# A Basic, Proline-Rich Surface: Reading an Antibody Interface Change by Change

Our target is a gamma-butyrobetaine hydroxylase-like N-terminal domain-containing protein from Chloroflexota, and the site we care about poses a mixed chemical problem. Positive charge sits right beside greasy surface, and much of that surface is loop, rich in proline. A binder has to answer the charge, cover the rings, and find something to grip on exposed backbone.

No one has measured binding for anything shown here: the structures and the outcomes alike are computed predictions.

Here is the target sequence: MTAPRPKEITLDRTRRMLVVGWQDGHLSEYGWRGLRASCPCAECAGGDENMGRPPDPREFFKTDSPGPRNTLNEVGLVGNYALTLTWGDGHHAGIFNWAFLRGLCPCPQCFPSQSSV

And here is the antibody Fv we start from, VH and VL: VH: DVQLQESGPSLVKPSQTLSLTCSVTGDSVEDDLWSWIRKFPGNRLEYMGYVANDDTNAYNPSLKSRISITRDTSKNQYYLDLNSVTTEDTATYYCANDGGDYWGQGTLVTVSA VL: DIVLTQSPATLSVTPGNSVSLSCRASQSIKKYLHWYQQKSHESPRLLIKYAKNRESGIPSRFSGSGSGTDFTLSINSVETEDFGMYFCQQRYNLHDTFGGGTKLEIK

Structure prediction before any mutation:
Amino acid sequence: MTAPRPKEITLDRTRRMLVVGWQDGHLSEYGWRGLRASCPCAECAGGDENMGRPPDPREFFKTDSPGPRNTLNEVGLVGNYALTLTWGDGHHAGIFNWAFLRGLCPCPQCFPSQSSV
Amino acid sequence: DVQLQESGPSLVKPSQTLSLTCSVTGDSVEDDLWSWIRKFPGNRLEYMGYVANDDTNAYNPSLKSRISITRDTSKNQYYLDLNSVTTEDTATYYCANDGGDYWGQGTLVTVSA
Amino acid sequence: DIVLTQSPATLSVTPGNSVSLSCRASQSIKKYLHWYQQKSHESPRLLIKYAKNRESGIPSRFSGSGSGTDFTLSINSVETEDFGMYFCQQRYNLHDTFGGGTKLEIK
Repeated sequence: MTAPRPKEITLDRTRRMLVVGWQDGHLSEYGWRGLRASCPCAECAGGDENMGRPPDPREFFKTDSPGPRNTLNEVGLVGNYALTLTWGDGHHAGIFNWAFLRGLCPCPQCFPSQSSV
Repeated sequence: DVQLQESGPSLVKPSQTLSLTCSVTGDSVEDDLWSWIRKFPGNRLEYMGYVANDDTNAYNPSLKSRISITRDTSKNQYYLDLNSVTTEDTATYYCANDGGDYWGQGTLVTVSA
Repeated sequence: DIVLTQSPATLSVTPGNSVSLSCRASQSIKKYLHWYQQKSHESPRLLIKYAKNRESGIPSRFSGSGSGTDFTLSINSVETEDFGMYFCQQRYNLHDTFGGGTKLEIK
């Protein structure tokens, strides 16, 4: 089963979030610091041997750290299957495919916090 | 540099509540998810649960009727309360951030009549 | 509950030789497996996140592999400071669990 595709993508500079409306009706809100911490590129993984780490929504439960590294300047499309993100420090190497991006969603429906697991 | 330190009683009687404090320095309790882990005699580790920056929890199901993990951001501390203890709760208790990068030194708690 | 089974329970090795430690999950946990080392009288130390991602400061002789249900921690050319307990931890769901551990000891 392939991940749903985005229907709408918005940069919210006031809240420092990337907002994705998906074709299945779901809404994801991603804090910029969490997206940068989750960048899948080789440099951010700590080298080629560390590539392929899975998405982890837990990164979005950490407090924002404003600065050029965590400032999202631009969102680009890669074909019909991914985004590229360009950051205030010039970093732009990460490719966030739809499955990975959906796997990062920290909302209670996608990533429930519960005391009775 | 981030440091965690457990404090609380080293001896607790059966049926009482075990209460421990983790004091965090070098980082804010608001900035991470904070966990409790215990190590039983025989070297078995058990993840107990965490508290998140929105005060939500995830608890080990075997403990869920007895456990509470809370935090106090003004004191930069978080807490473990484990109710109705038995001798099987004897363990070394660790506080840690949930990612596992920082751990306290651990505190041995003995449950004994 | 997701059960992690570590084997062997004890592994005796002469320093300089290489070893592999096994962790098997009762169901797929994709790549959400971490490895820890715990020496006597110390707190656990995170070695590997997400099956293969070595933490900063961890020597390159440590490496992780696997996905799904079968995972391996490899230590190439074991050094004397490597002896101790090794634990795997799954983080696939909110109910994290640990394996029973493997004791690495001098032969």

Numbering runs sequentially along each chain, so these are not standard antibody numbers.

On the target, R58 and K62 bring positive charge, F61 and F111 bring aromatic surface, and P54 and P55 sit in a loop running from E49 to D56. In the starting model, VH D98 and VL D96 both form salt bridges with target R58, while VH L33 covers F61. VL Y32 and Y50 lie against P54, and VL L94 reaches the stretch from F111 to Q114. Each variant is compared with the current lead, which at first is this starting design.

## VH L33D

L33D, in CDR-H1, scores far below the current lead, which stays as it is. L33 packs against target F61. The variant gives no pose we can trust, so there are no new contacts to read. A plausible reason is that a charged, polar aspartate is a poor substitute for leucine against a phenylalanine ring.

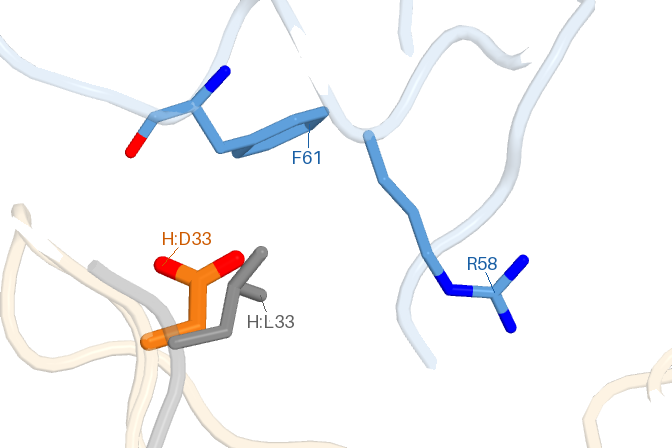
VH L33D laid onto the earlier design's pose, with the old side chain in gray, the new one in orange, and target residues R58 and F61 in blue. The close-ups each come from a single predicted structure, whose polar contacts are dashed; some don't hold up in repeat predictions, and the text doesn't count them.

## VL R91Q

R91Q, in CDR-L3, ranks lower than the current lead and is not carried forward. R91 is a curious residue: its backbone hydrogen-bonds to target R58 and its side chain packs there, yet the two positive charges sit close together. Removing one charge might look helpful, but the prediction disagrees. With no reliable pose for the variant, the contacts cannot tell us why.

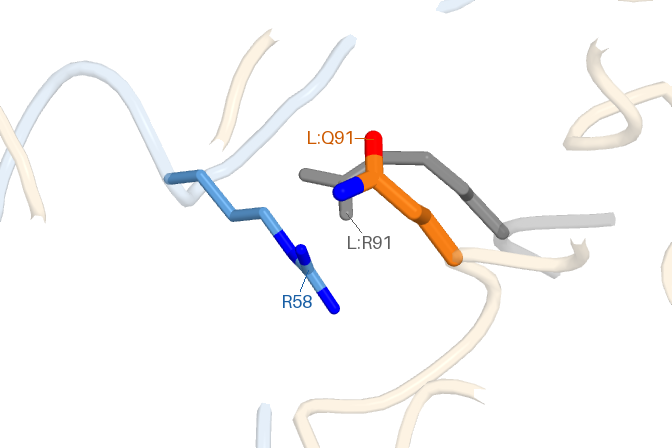
VL R91Q beside target residue R58.

## VL N53A

N53A, in CDR-L2, is predicted to weaken binding, so the current lead keeps its asparagine. N53 packs on target N50, in the loop that leads towards the prolines. The variant's placement is too uncertain to interpret. Alanine is smaller and has no polar group, so lost reach towards N50 is a reasonable inference, though not one we can see.

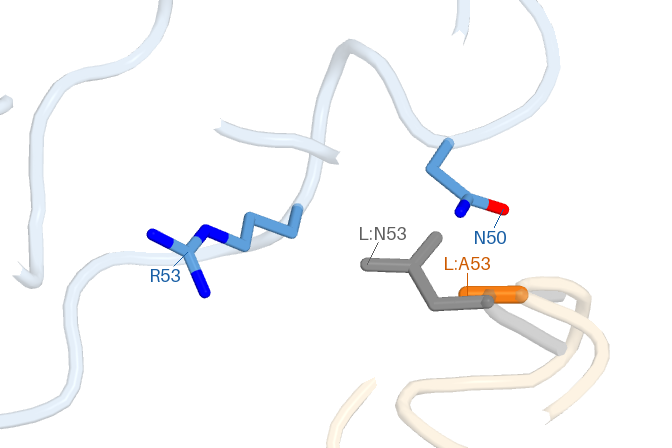
VL N53A near target residues N50 and R53.

## VL Y50W

Y50W, also in CDR-L2, outperforms the starting design in silico and becomes the current lead. Y50 packs on target P54 and D56 and hydrogen-bonds to D56. W50 gives up that hydrogen bond and packs on R53 and P54 instead.

The neighbours move too. VL K52 and N53 gain hydrogen bonds to the backbone of E49 and N50, VH L33 now touches K62, and the salt bridge from VL R54 to E49 disappears. The larger aromatic surface probably suits this proline-and-arginine patch well enough to offset what is lost.

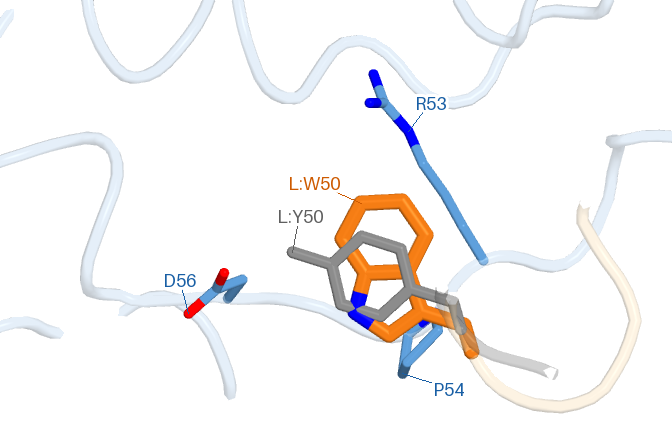
VL Y50W with target residues R53, P54 and D56.

## VH D98K

D98K, in CDR-H3, falls far below the current lead and is set aside. D98 makes a salt bridge with target R58. Lysine reverses the charge, and the variant has no dependable pose. The likely reason is simple: a positive side chain now faces a positive target residue where an attraction used to be.

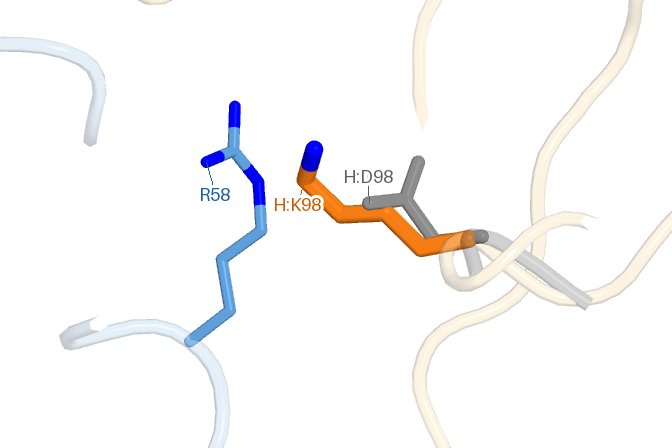
VH D98K laid onto the earlier design's pose, with target residue R58.

## VL L94R

L94R, in CDR-L3, scores above the current lead and is carried forward alongside Y50W. L94 packs only on target S113 in that lead. R94 spreads across F61, F111, P112 and S113, and its side chain hydrogen-bonds to the backbone of P106 and F111. A backbone-to-backbone hydrogen bond with P112 appears as well.

The whole pose shifts, costing VL K52 its hydrogen bond to the E49 backbone and VL R91 its backbone hydrogen bond to R58. Arginine is long and can combine packing with hydrogen bonding, which may be why it suits this stretch, but the shift means the new side chain's contacts may not be the whole story.

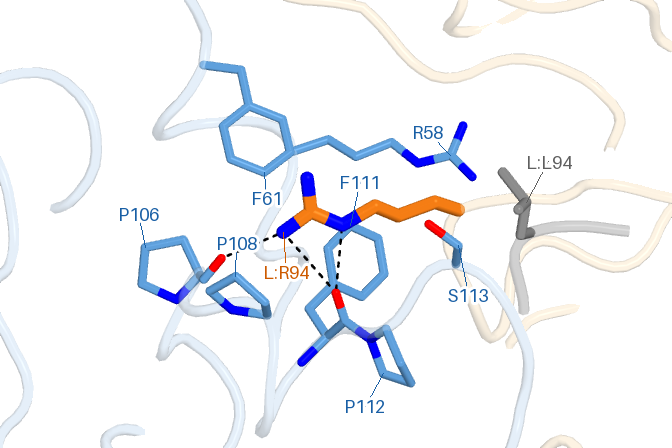
VL L94R with target residues R58, F61, P106, P108, F111, P112 and S113.

## VL Y92L

Y92L, two positions earlier in the same loop, ranks higher than the current lead and joins Y50W and L94R in the new one. Yet neither side chain does much at the interface: Y92 only grazes target F111 and S115, and L92 only grazes F111. Nearby, VL N93 now packs on P112, while VH N53 loses its hydrogen bond to the F61 backbone and VL R91 no longer packs on R58. These contacts do not explain the improvement.

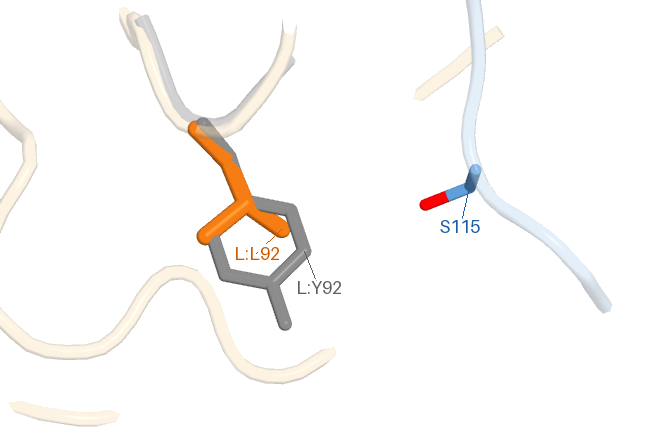
VL Y92L near target residue S115.

## VL Y32E

Y32E, in CDR-L1, is predicted to weaken binding by a large margin, and the current lead keeps its tyrosine. Y32 packs on target P54 and P55, and its side chain hydrogen-bonds to the P55 backbone. E32 keeps only a faint touch on P54. VL K31 also loses a hydrogen bond to the G52 backbone, although R91 regains packing on R58. The probable cause is the loss of an aromatic ring that covers the prolines.

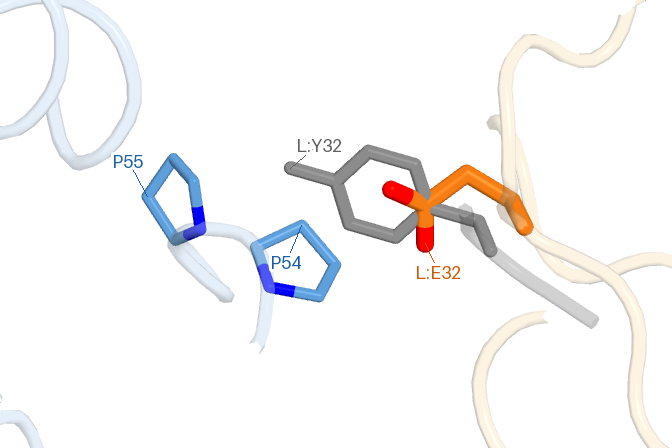
VL Y32E with target residues P54 and P55.

## VH L33F

L33F returns to CDR-H1 and underperforms the current lead in silico by a wide margin, so leucine remains. L33 now packs on target R58, F61 and K62; F33 keeps the first two and loses K62. Around it, VH D32 loses its salt bridge with K62 and VH T56 its packing on F61, while VH D31 and N53 pick up new contacts with T63 and F61.

So being hydrophobic is not enough here. The bulkier ring may disturb its surroundings, but the mixed contact changes do not settle the matter.

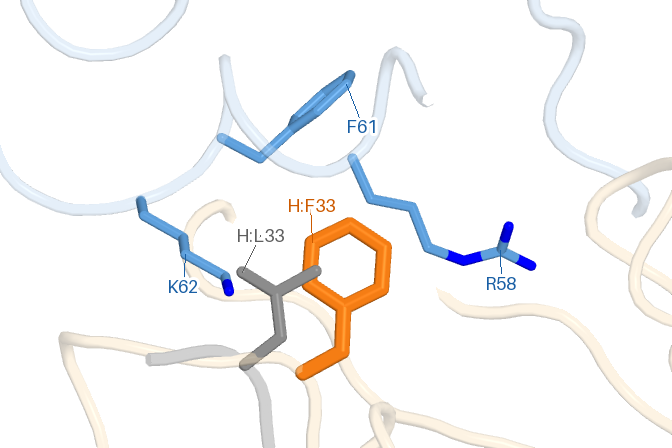
VH L33F with target residues R58, F61 and K62.

## VH D32P

D32P, next door in CDR-H1, ranks lower than the current lead and is dropped. D32 forms a salt bridge with target K62, and P32 merely brushes that residue. VH D98 swings its salt bridge from R58 to K62, and the backbone hydrogen bond from VH E30 to T63 goes. Proline carries no charge to answer the lysine, which likely contributes to the loss.

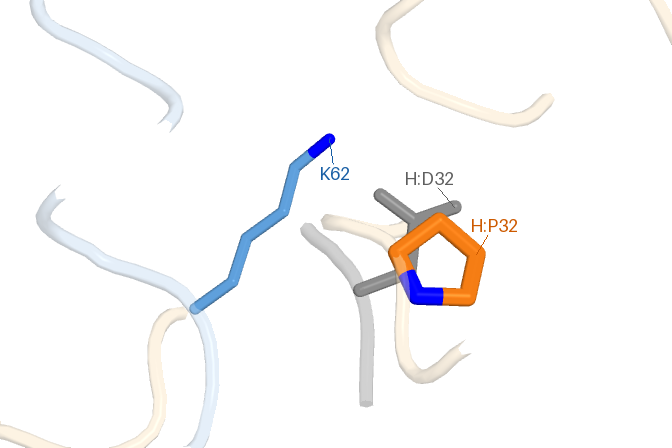
VH D32P with target residue K62.

## VH T56I

T56I, in CDR-H2, scores about level with the current lead and is not adopted. T56 packs on target F61, while I56 hardly reaches it. VH N53 gains packing on T63, which may compensate. A more hydrophobic side chain brings no predicted benefit here, perhaps because it makes so little contact.

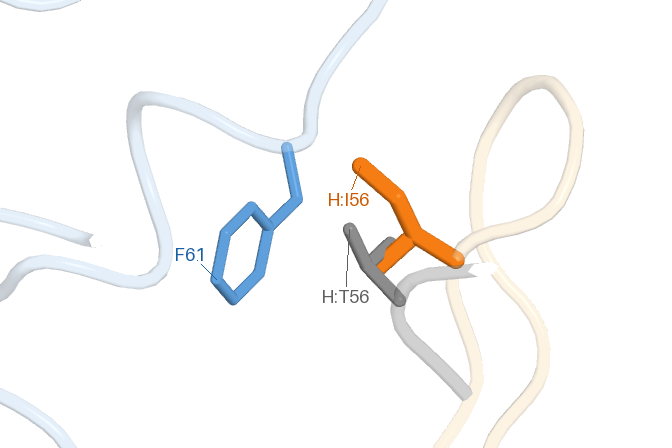
VH T56I with target residue F61.

## VL W50K

W50K revisits the tryptophan in CDR-L2 and lands far below the current lead, which retains W50. That ring packs on target R53, P54 and D56. Lysine yields no trustworthy pose. It also lacks an aromatic surface and adds positive charge near R53, so both its shape and its charge look unsuited to this spot.

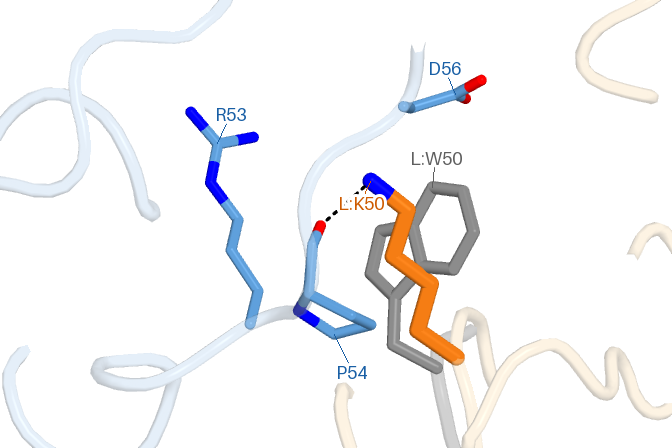
VL W50K with target residues R53, P54 and D56.

## VH D31N

D31N, in CDR-H1, makes essentially no difference to the predicted ranking, and the current lead stays put. D31 lies at the fringe, skimming target K62 and T63; N31 skims K62 alone. The charge disappears, but with so little contact on either side, a neutral result is unsurprising.

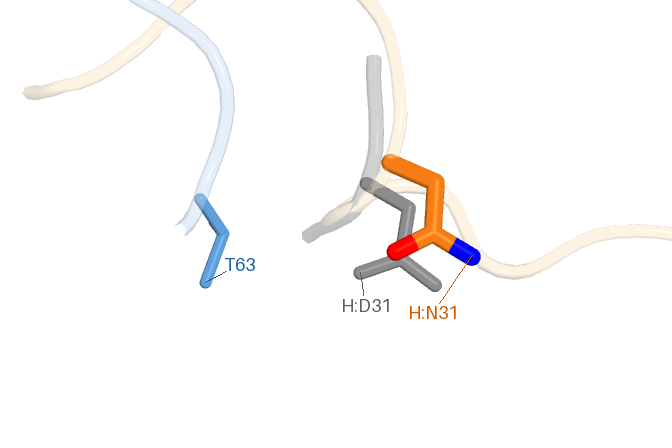
VH D31N near target residue T63.

## VL N53F

N53F, in CDR-L2, comes out level with the current lead, so asparagine stays. N53 packs on target N50 and hydrogen-bonds to its backbone. F53 gives up that hydrogen bond but packs more widely, over N50, M51, G52 and R53. VL K31 loses its hydrogen bond to the G52 backbone, and VH N53 gains one to the F61 backbone. Broader packing may simply balance the lost polar contact.

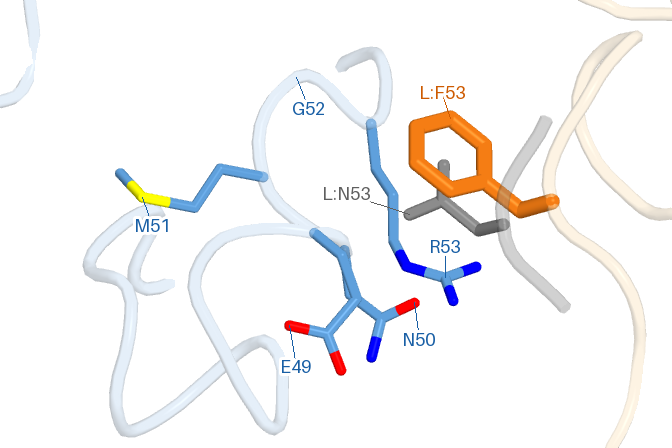
VL N53F with target residues E49, N50, M51, G52 and R53.

## VL R91H

R91H, in CDR-L3, is predicted to weaken binding and is not kept. In the current lead, R91 sits near target R58 with like charges facing. H91 packs on R58 and forms a backbone hydrogen bond to it, which sounds favorable. However, VL N93 loses its packing on P112, and VH D98 moves close to D56, another acid. Those side effects may matter, but the contacts leave the result only partly explained.

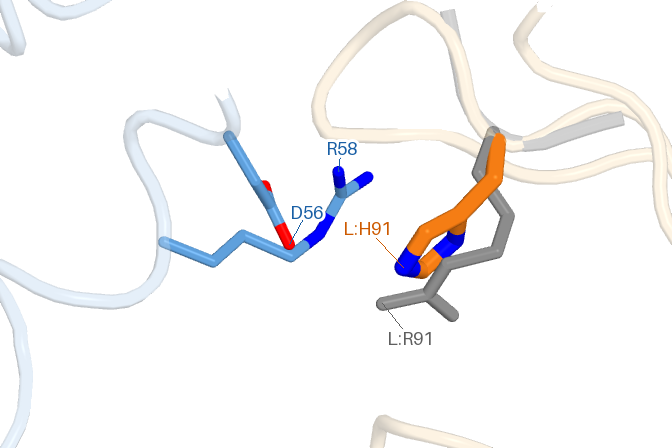
VL R91H with target residues D56 and R58.

## VL Y32P

Y32P, back in CDR-L1, ranks far lower than the current lead, and Y32 survives again. Proline cannot reproduce the tyrosine's aromatic packing on target P54 and P55, nor its side-chain hydrogen bond to the P55 backbone. No confident placement emerges for the variant, so the loss of those contacts remains an inference.

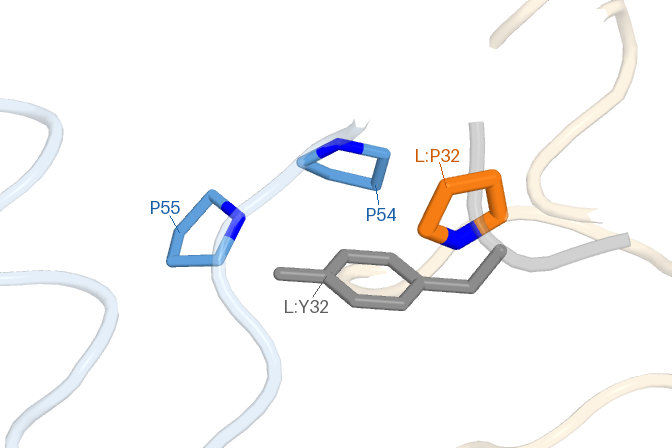
VL Y32P with target residues P54 and P55.

## VL N93T

N93T, in CDR-L3, scores below the current lead and is left out. N93 makes a backbone hydrogen bond to target R58 and packs on P112. T93 keeps the hydrogen bond but swaps P112 for packing and a hydrogen bond at Q114. VH N53 also gains contacts with F61. On paper that is a fair trade, so the contacts do not account for the drop.

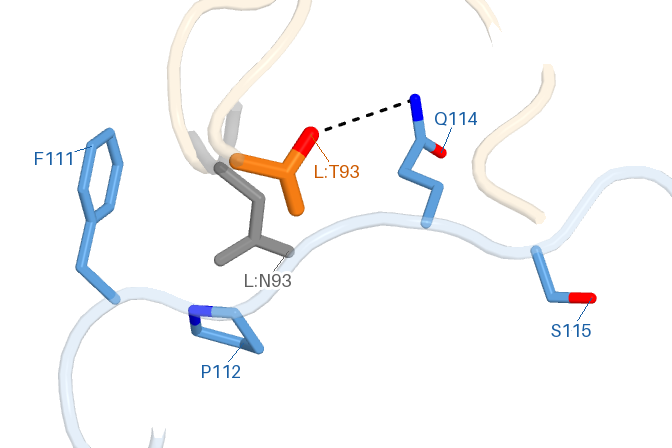
VL N93T with target residues F111, P112, Q114 and S115.

## The Overall Best

The best design overall carries three changes, all in VL: Y50W, L94R and Y92L. VH is untouched. Together they rank far above the starting design in silico, and the final interface is predicted with confidence.

The final sequence, VH and VL: VH: DVQLQESGPSLVKPSQTLSLTCSVTGDSVEDDLWSWIRKFPGNRLEYMGYVANDDTNAYNPSLKSRISITRDTSKNQYYLDLNSVTTEDTATYYCANDGGDYWGQGTLVTVSA VL: DIVLTQSPATLSVTPGNSVSLSCRASQSIKKYLHWYQQKSHESPRLLIKWAKNRESGIPSRFSGSGSGTDFTLSINSVETEDFGMYFCQQRLNRHDTFGGGTKLEIK

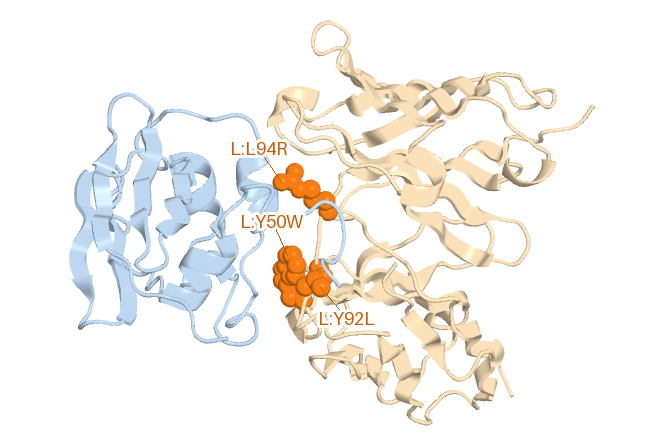
The whole final complex, with the target in pale blue, the binder in pale orange, and the side chains that differ from the start as orange spheres.

## What This Target Wants from a Binder

The predictions favor negative charge opposite the target's basic residues. VH D98 pairs with R58, and reversing its charge is costly; VH D32 pairs with K62, and proline there does worse. VL D96 also pairs with R58, but no variant tests it.

Against F61, they favor leucine at VH 33. Both aspartate and phenylalanine fare far worse, so avoid charge there, and do not assume a larger hydrophobe will help.

Along the proline loop, they favor aromatic side chains: tyrosine at VL 32, where glutamate and proline both fail badly in the predictions, and tryptophan at VL 50, which outranks tyrosine and far outranks lysine. At VL 53, asparagine and phenylalanine come out level, while alanine ranked lower in an earlier background. Some reach towards N50 therefore seems useful, by either polar contact or packing.

Near F111 and P112, a long side chain that can both pack and hydrogen-bond looks best, as arginine does at VL 94, with the caution that the pose moved. Keep VL R91 and N93 as well, even though the contacts do not fully say why. Leucine at VL 92 is favored for reasons that remain unclear. VH 31 and VH 56 tolerate the changes tried, so they look like poor places to seek large predicted gains.